Mutating a minibinder against a mycobacterial single-stranded DNA-binding protein

Target sequence: MFETPITVVGNIVTNPFRQRVGDQEVIRFRMASNSRRRTPDGGWEPGNSLFVSVSCWGKLVTGVGASLGKGDAVIVVGQVYTSEYDDREGVRRSSVEVRATAVGPDLNRCVARIETLRQTGAPGAADAPEAAETDADADTDVPSDELGDTADPEALPLSA

Starting binder sequence: NFEDEEVEWMKEQLEDAGEVAKILKRKLKNGEATEEEKRMLKMIEQGNPDFSEVRKLYLKYKNQ

The site lies mainly on the target's strands, where F17, V21, V26, W57, Y81 and Y85 offer hydrophobic surface among the arginines R28, R30 and R99. The binder meets it chiefly through helix 1 and the stretch from the end of helix 2 through a loop into helix 3. All structures and outcomes here come from computation, and real binding may differ.

Each round mutates the template, meaning the best design so far, and is compared with it. Residues belong to the binder unless marked as the target's.

Problem 1. V7 rests on target T14 and F17, N48 on target R99, and F51 on target R28. What does V7->I/N48->Q/F51->Y do?

Solution. Predicted affinity decreases sharply, and the template stays. The new residues keep the same partners, but salt bridges from E3 to target R30 and K25 to target D23 disappear, as does M10's contact with target S53. The larger side chains may shift the fit, though none can be singled out.

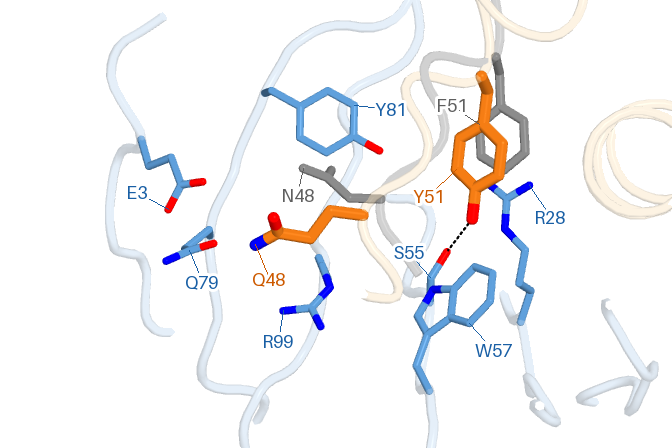
F51->Y and N48->Q near target R28, W57 and R99, with old side chains gray, new ones orange and target residues blue. Throughout, dashed lines are the polar contacts of just the one model drawn; a bond that most other predictions lack is treated as absent in the text.

Problem 2. R55, in helix 3, only grazes target D86 and D87. What follows from R55->E?

Solution. There is a large decrease in predicted affinity. E55 lies against target Y85, E3 trades target R30 for K70, and E12 and D16 reach target R88. These contacts do not explain the loss, although an acid may be unwelcome near the target's aspartates.

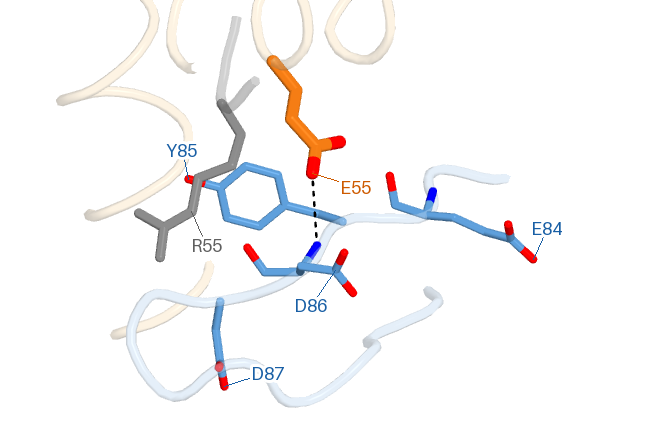
R55->E beside target Y85, D86 and D87.

Problem 3. E3 forms a salt bridge with target R30, and P49 sits against target W57. How does E3->D/P49->N fare?

Solution. Predicted affinity decreases steeply, and the binder cannot be placed reliably. Losing proline's rigid ring against the tryptophan is a plausible cause, but the shortened acid may also matter.

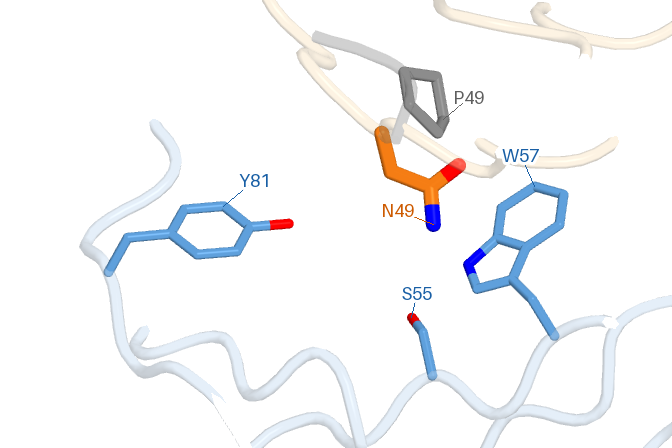
P49->N near target S55, W57 and Y81, with the variant overlaid on the template's pose.

Problem 4. W9, in helix 1, leans on target Y85. What is the effect of W9->R?

Solution. Predicted affinity increases, and this becomes the template. R9 lies against target R93 despite their like charges, while E12 touches target R88 and D16 forms a salt bridge with it. A flexible side chain may let the helix settle better, but the contacts give no clear reason.

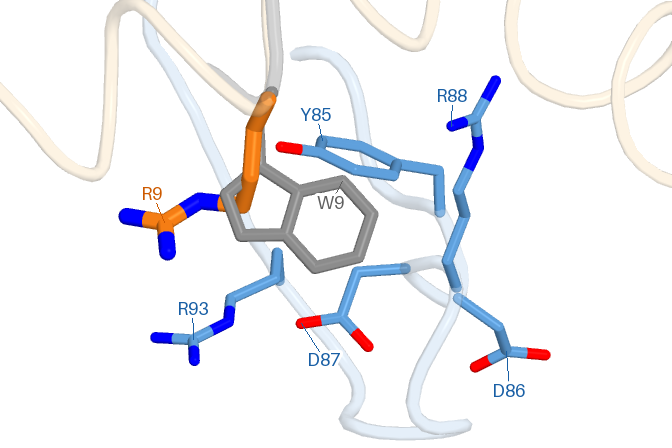
W9->R among target Y85, R88 and R93.

Problem 5. Q13 hydrogen-bonds to target R28 and touches target Y85, while E15 pairs with target R88. What happens with Q13->Y/E15->S?

Solution. A large decrease in predicted affinity results, with no dependable binding geometry. Tyrosine may crowd the space by target R28, and serine cannot form a salt bridge, but their effects are not separated.

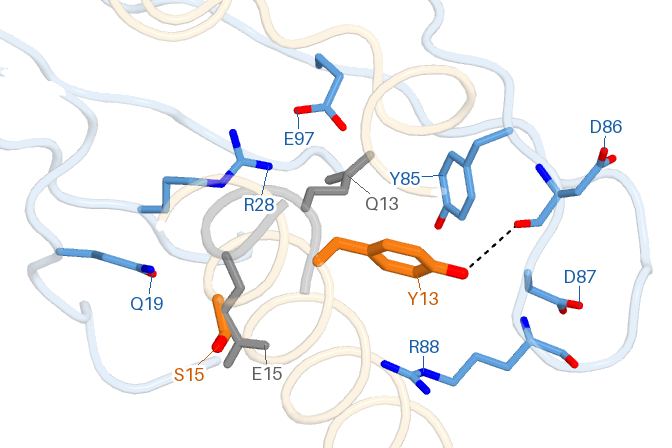
Q13->Y and E15->S near target R28, Y85 and R88.

Problem 6. E45, in helix 2, makes a backbone hydrogen bond to target Q24 and sits near the like charge of target D23. What does E45->Q change?

Solution. Predicted affinity is essentially unchanged, so E45 stays. Glutamine keeps the backbone bond and adds hydrogen bonds to target D23. The apparent repulsion probably costs little, perhaps because water screens it.

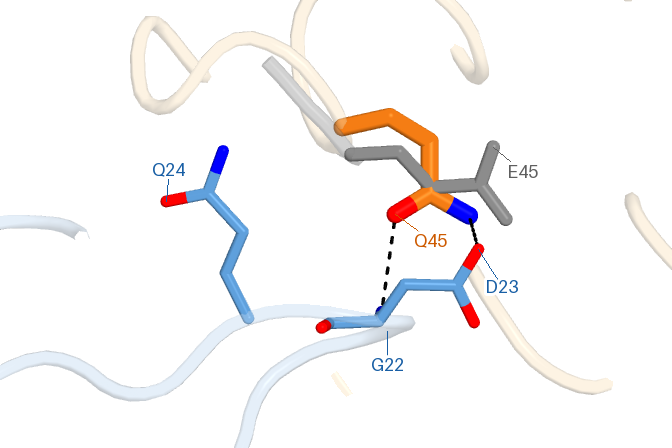
E45->Q beside target D23 and Q24.

Problem 7. E15 has its salt bridge to target R88, and F51 lies on target R28. How does E15->S/F51->K compare?

Solution. Predicted affinity decreases greatly. S15 only brushes target Q19, while K51 reaches target S83 and Y85 and pairs with target E97. M10 and Q13 lose their hydrogen bonds to target R28, and M10 leaves target F29. The phenyl ring may help organize this area, though E15->S could also be responsible.

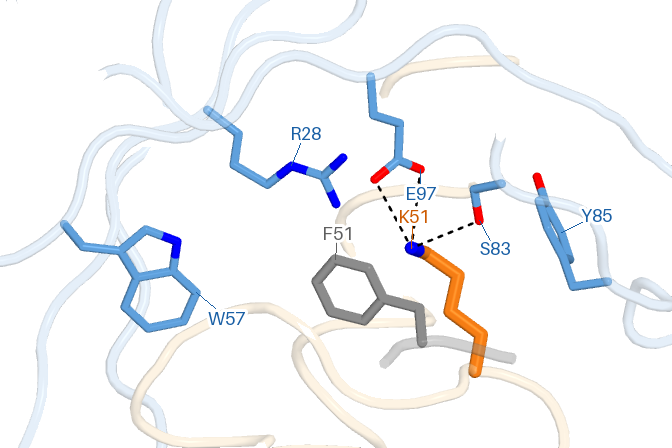
F51->K among target R28, S83, Y85 and E97.

Problem 8. M10 nestles among target F17, R28, F29, R30 and S53, and N48 hydrogen-bonds to target R99. What comes of M10->F/N48->D?

Solution. The decrease in predicted affinity is large, and the binder's position becomes uncertain. Aspartate might seem to suit an arginine, so a rigid ring in methionine's close-fitting space is the more natural suspect, but neither mutation is tested alone.

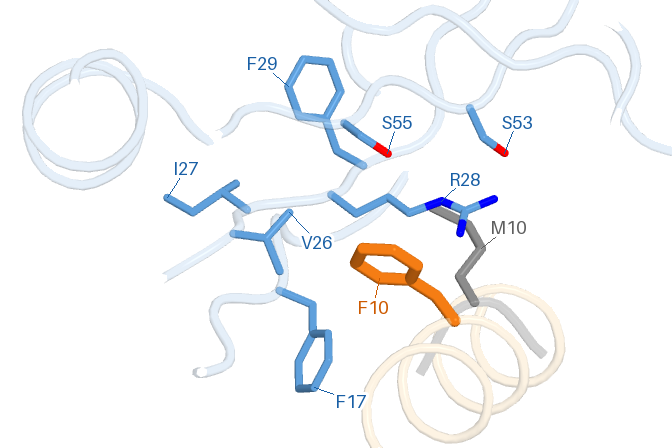
M10->F near target F17, R28, F29 and S53.

Problem 9. In helix 1, E6 touches target R30, E12 touches target R88, and A21 just reaches target G22. What does E6->D/E12->R/A21->L do?

Solution. Predicted affinity increases, and all three mutations enter the template. D6 forms a salt bridge with target R30, L21 meets target V21, and R12 has no lasting partner. R9 moves from target R93 to hydrogen-bond with target Y85, near R30, and E15 loses its salt bridge. The new charge pair and hydrophobic contact are both plausible contributors.

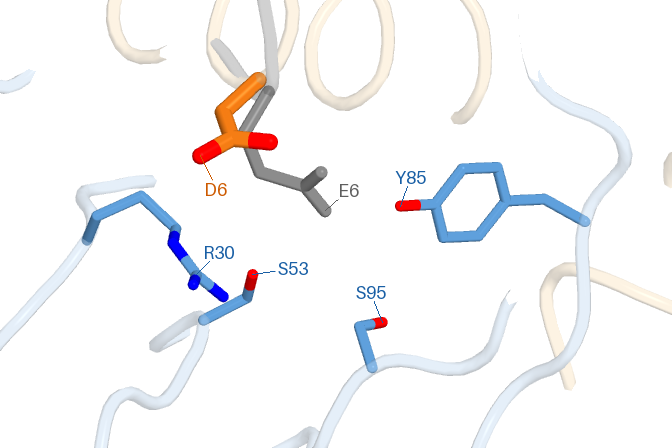
E6->D near target R30, S53 and Y85.

Problem 10. E5 lies against target R88 in a salt bridge. What is expected of E5->D?

Solution. Predicted affinity holds steady, and E5 stays. The shorter acid keeps the salt bridge with less surface contact, suggesting that length matters little here.

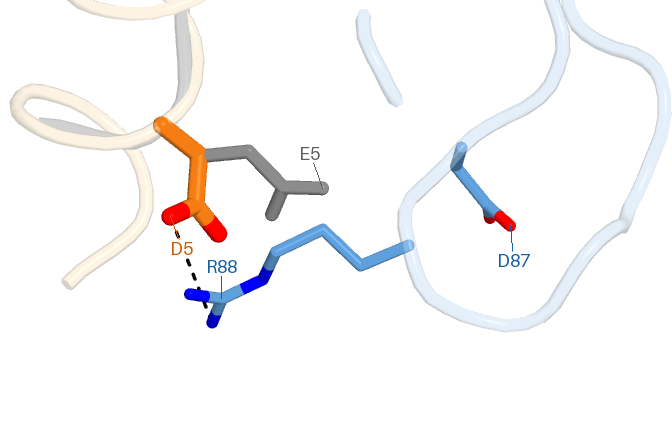
E5->D beside target D87 and R88.

Problem 11. Q13 hydrogen-bonds to target R28. How does Q13->D perform?

Solution. No real change in predicted affinity appears, and Q13 is retained. D13 forms a salt bridge with target R28 but approaches the acidic target E97. R9 also nears target R28 and loses its hydrogen bond to target Y85. Gains and costs may cancel.

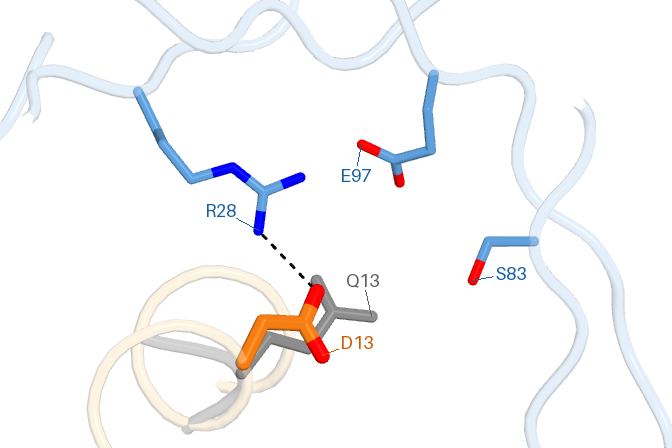
Q13->D near target R28 and E97.

Problem 12. L14 fits among target F17, Q19, V21, V26 and R28, and I44 makes a backbone hydrogen bond to target Q24. What follows from L14->Y/I44->T?

Solution. Predicted affinity decreases sharply. Y14 exchanges target R28 for W57, T44 loses the backbone bond, and D6 and R9 loosen their hold on target R30 and Y85, respectively. Tyrosine may be too large for the pocket, or threonine may support helix 2 poorly.

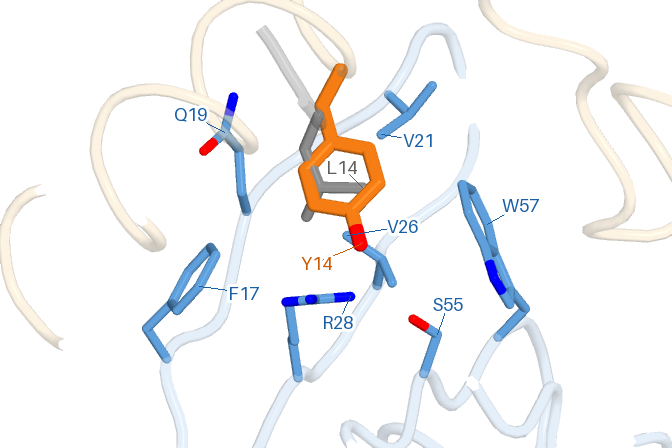
L14->Y among target F17, V21, V26, R28 and W57.

Problem 13. E15 skims target Q19, N48 hydrogen-bonds to target R99, and F51 rests on target R28. What does E15->D/N48->Q/F51->Y give?

Solution. Predicted affinity decreases. D15 gains a hydrogen bond to target Q19 and Y51 stays on target R28, but Q48 touches target R99 without hydrogen-bonding. The bonds from R9 to target Y85 and I44 to target Q24 also go. N48->Q/F51->Y appears in round 1 too, which casts suspicion on the pair without distinguishing its members.

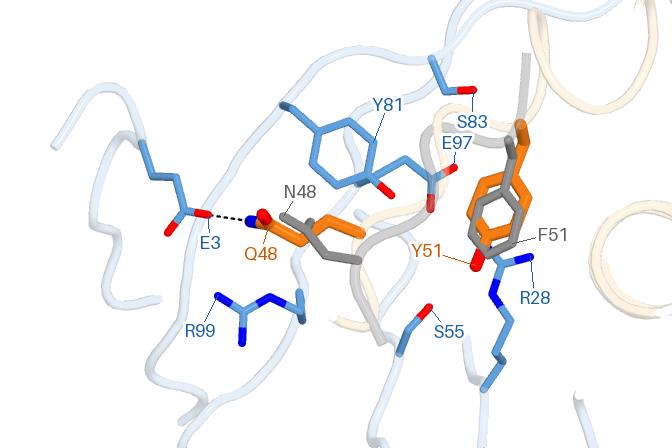
F51->Y and N48->Q near target R28, Y81 and R99.

Problem 14. F2 has no consistent target contact, and D50, in the loop, lies at the fringe of target Y81 and S83. What is the result of F2->E/D50->N?

Solution. An increase in predicted affinity carries both mutations into the template. E2 remains unengaged, N50 settles against target Y81, and S52 gains hydrogen bonds to target S83 and the backbone of target E84. A neutral amide may seat the loop more closely, although F2->E could contribute indirectly.

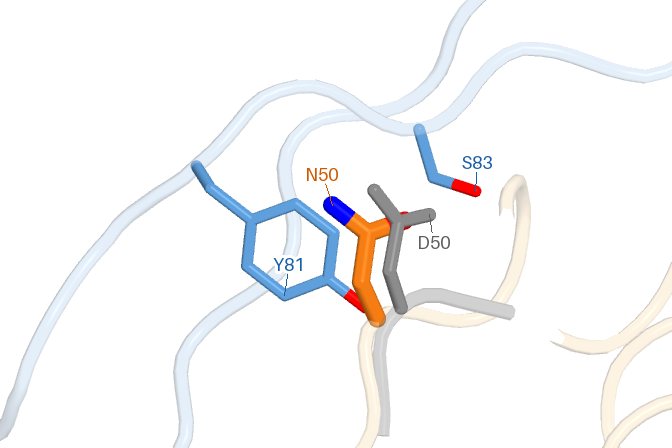
D50->N beside target Y81 and S83.

Problem 15. D6 pairs with target R30, and M10 contacts target F17, R28, F29 and R30. How does D6->V/M10->Q fare?

Solution. Predicted affinity decreases by a wide margin. V6 cannot keep the salt bridge. Q10 gains a hydrogen bond to target S53 but leaves target F29 and R30, and F51 loses a backbone bond to target Y81. Lost charge pairing and poorer hydrophobic fit could each account for this.

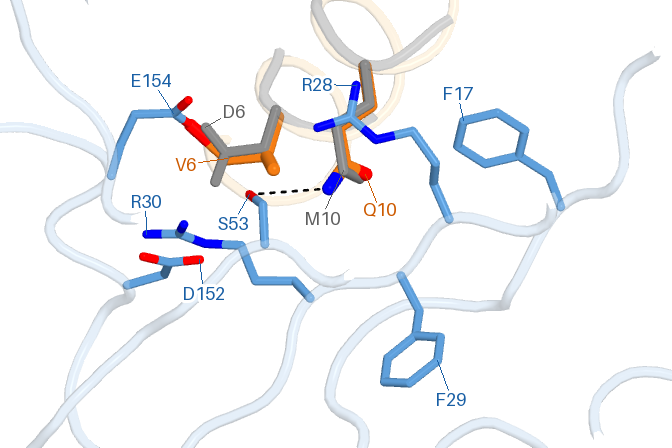
M10->Q and D6->V near target F17, R28, R30 and S53.

Problem 16. E5 forms a salt bridge with target R88, while Q46 hardly reaches target Q24. What does E5->A/Q46->E do?

Solution. Predicted affinity stays about level, and the template is kept. Neither new residue holds a target contact. Together with round 10, this suggests that the salt bridge at position 5 is dispensable.

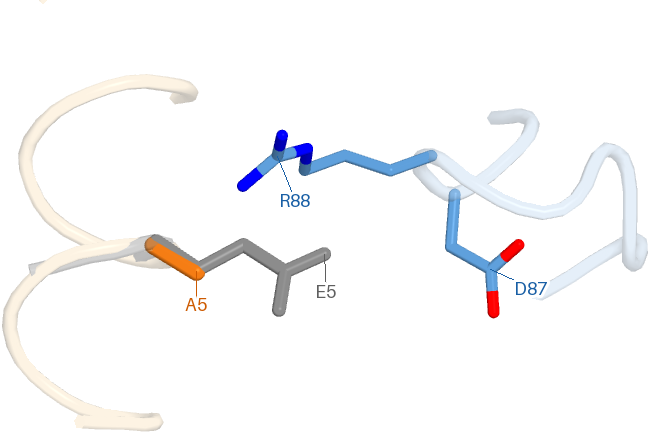
E5->A near target D87 and R88.

Problem 17. I44 and G47 make backbone hydrogen bonds to target Q24 and W57, respectively. What happens with I44->A/G47->V?

Solution. There is a steep decrease in predicted affinity. Both bonds vanish, along with those from E45 to target Q24 and from N48 to target E3 and R99. Glycine permits backbone angles that valine resists, so the loop may be distorted, though losing isoleucine's bulk may also count.

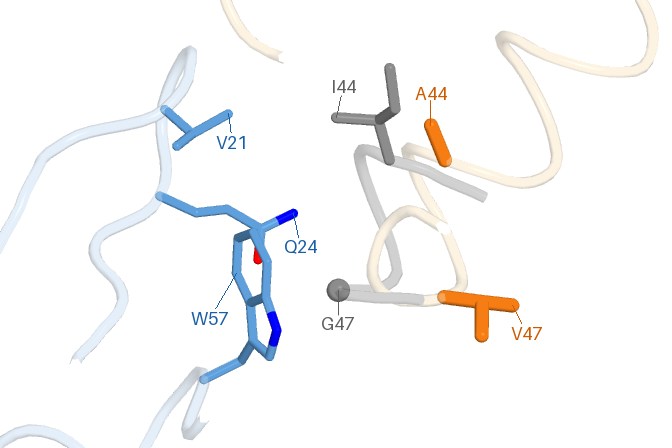
I44->A and G47->V near target V21, Q24 and W57.

Problem 18. V7 touches target T14 and F17, and L14 fills the pocket lined by target F17, Q19, V21, V26 and R28. What comes of V7->Y/L14->W?

Solution. Predicted affinity decreases markedly. Y7 leaves target T14, and W14 gives up target F17, Q19 and V26 while reaching W57. The loop finds new contacts, but L21 loses target V21, and I44 and E45 lose their bonds to target Q24. The large rings probably displace the binder, consistent with round 12.

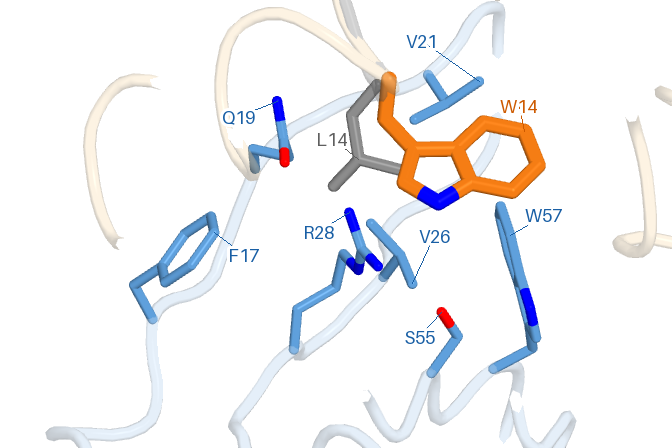
L14->W among target F17, V21, V26, R28 and W57.

Problem 19. K25 now makes only glancing contact with target D23. What is the effect of K25->R?

Solution. Predicted affinity is about the same, and K25 stays. Arginine is just as loosely engaged, so the choice of basic residue seems unimportant here.

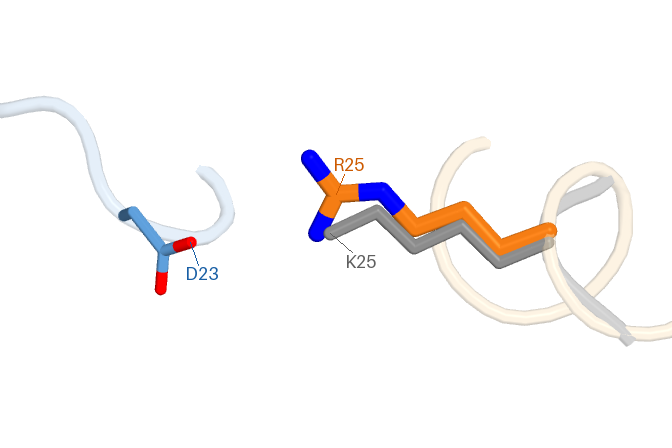
K25->R near target D23.

The best design is the template from round 14, carrying F2->E/E6->D/W9->R/E12->R/A21->L/D50->N. Its predicted affinity is far higher than the starting binder's, and its interface is modelled with confidence.

Final binder sequence: NEEDEDVERMKRQLEDAGEVLKILKRKLKNGEATEEEKRMLKMIEQGNPNFSEVRKLYLKYKNQ

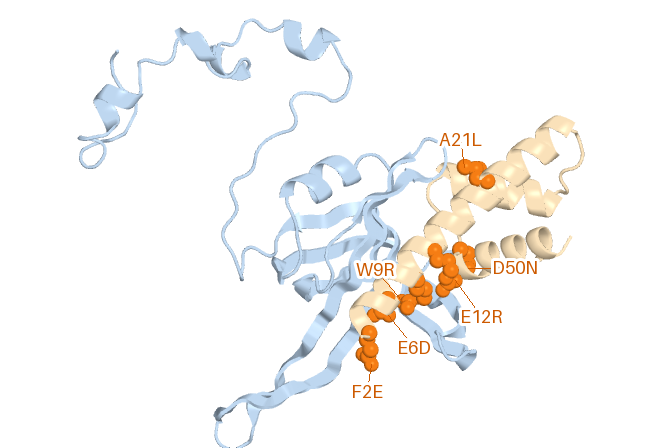
The final complex, with the target pale blue, the binder pale orange and side chains that differ from the start as orange spheres.

The predictions favor medium-sized hydrophobic side chains along helix 1: V7 against target T14 and F17, M10 between target F17 and R28 to R30, L14 by target V21 and V26, and L21 on target V21. Around these, they favor an aspartate at position 6 for target R30, a modest polar residue at 13 for target R28, and arginine over tryptophan at 9. Of these choices, only the arginine is a gain shown in isolation.

The other anchor runs from I44 to S52. Here the predictions favor preserving the backbone bonds to target Q24, W57 and Y81, with glycine at 47, proline at 49, asparagines at 48 and 50, phenylalanine at 51 against target R28, and serine at 52 for hydrogen bonding. Positions 5, 25 and 46, and the side chain at 45, appear tolerant of the changes tried.

The predictions disfavor an acid at 55 and designs with aromatic rings at 7, 10, 13 or 14, a polar residue at 10, a smaller residue at 44, or replacements for G47, N48, P49 or F51. Except at 55, these warnings come from combined mutations, so the cost of each alone remains uncertain.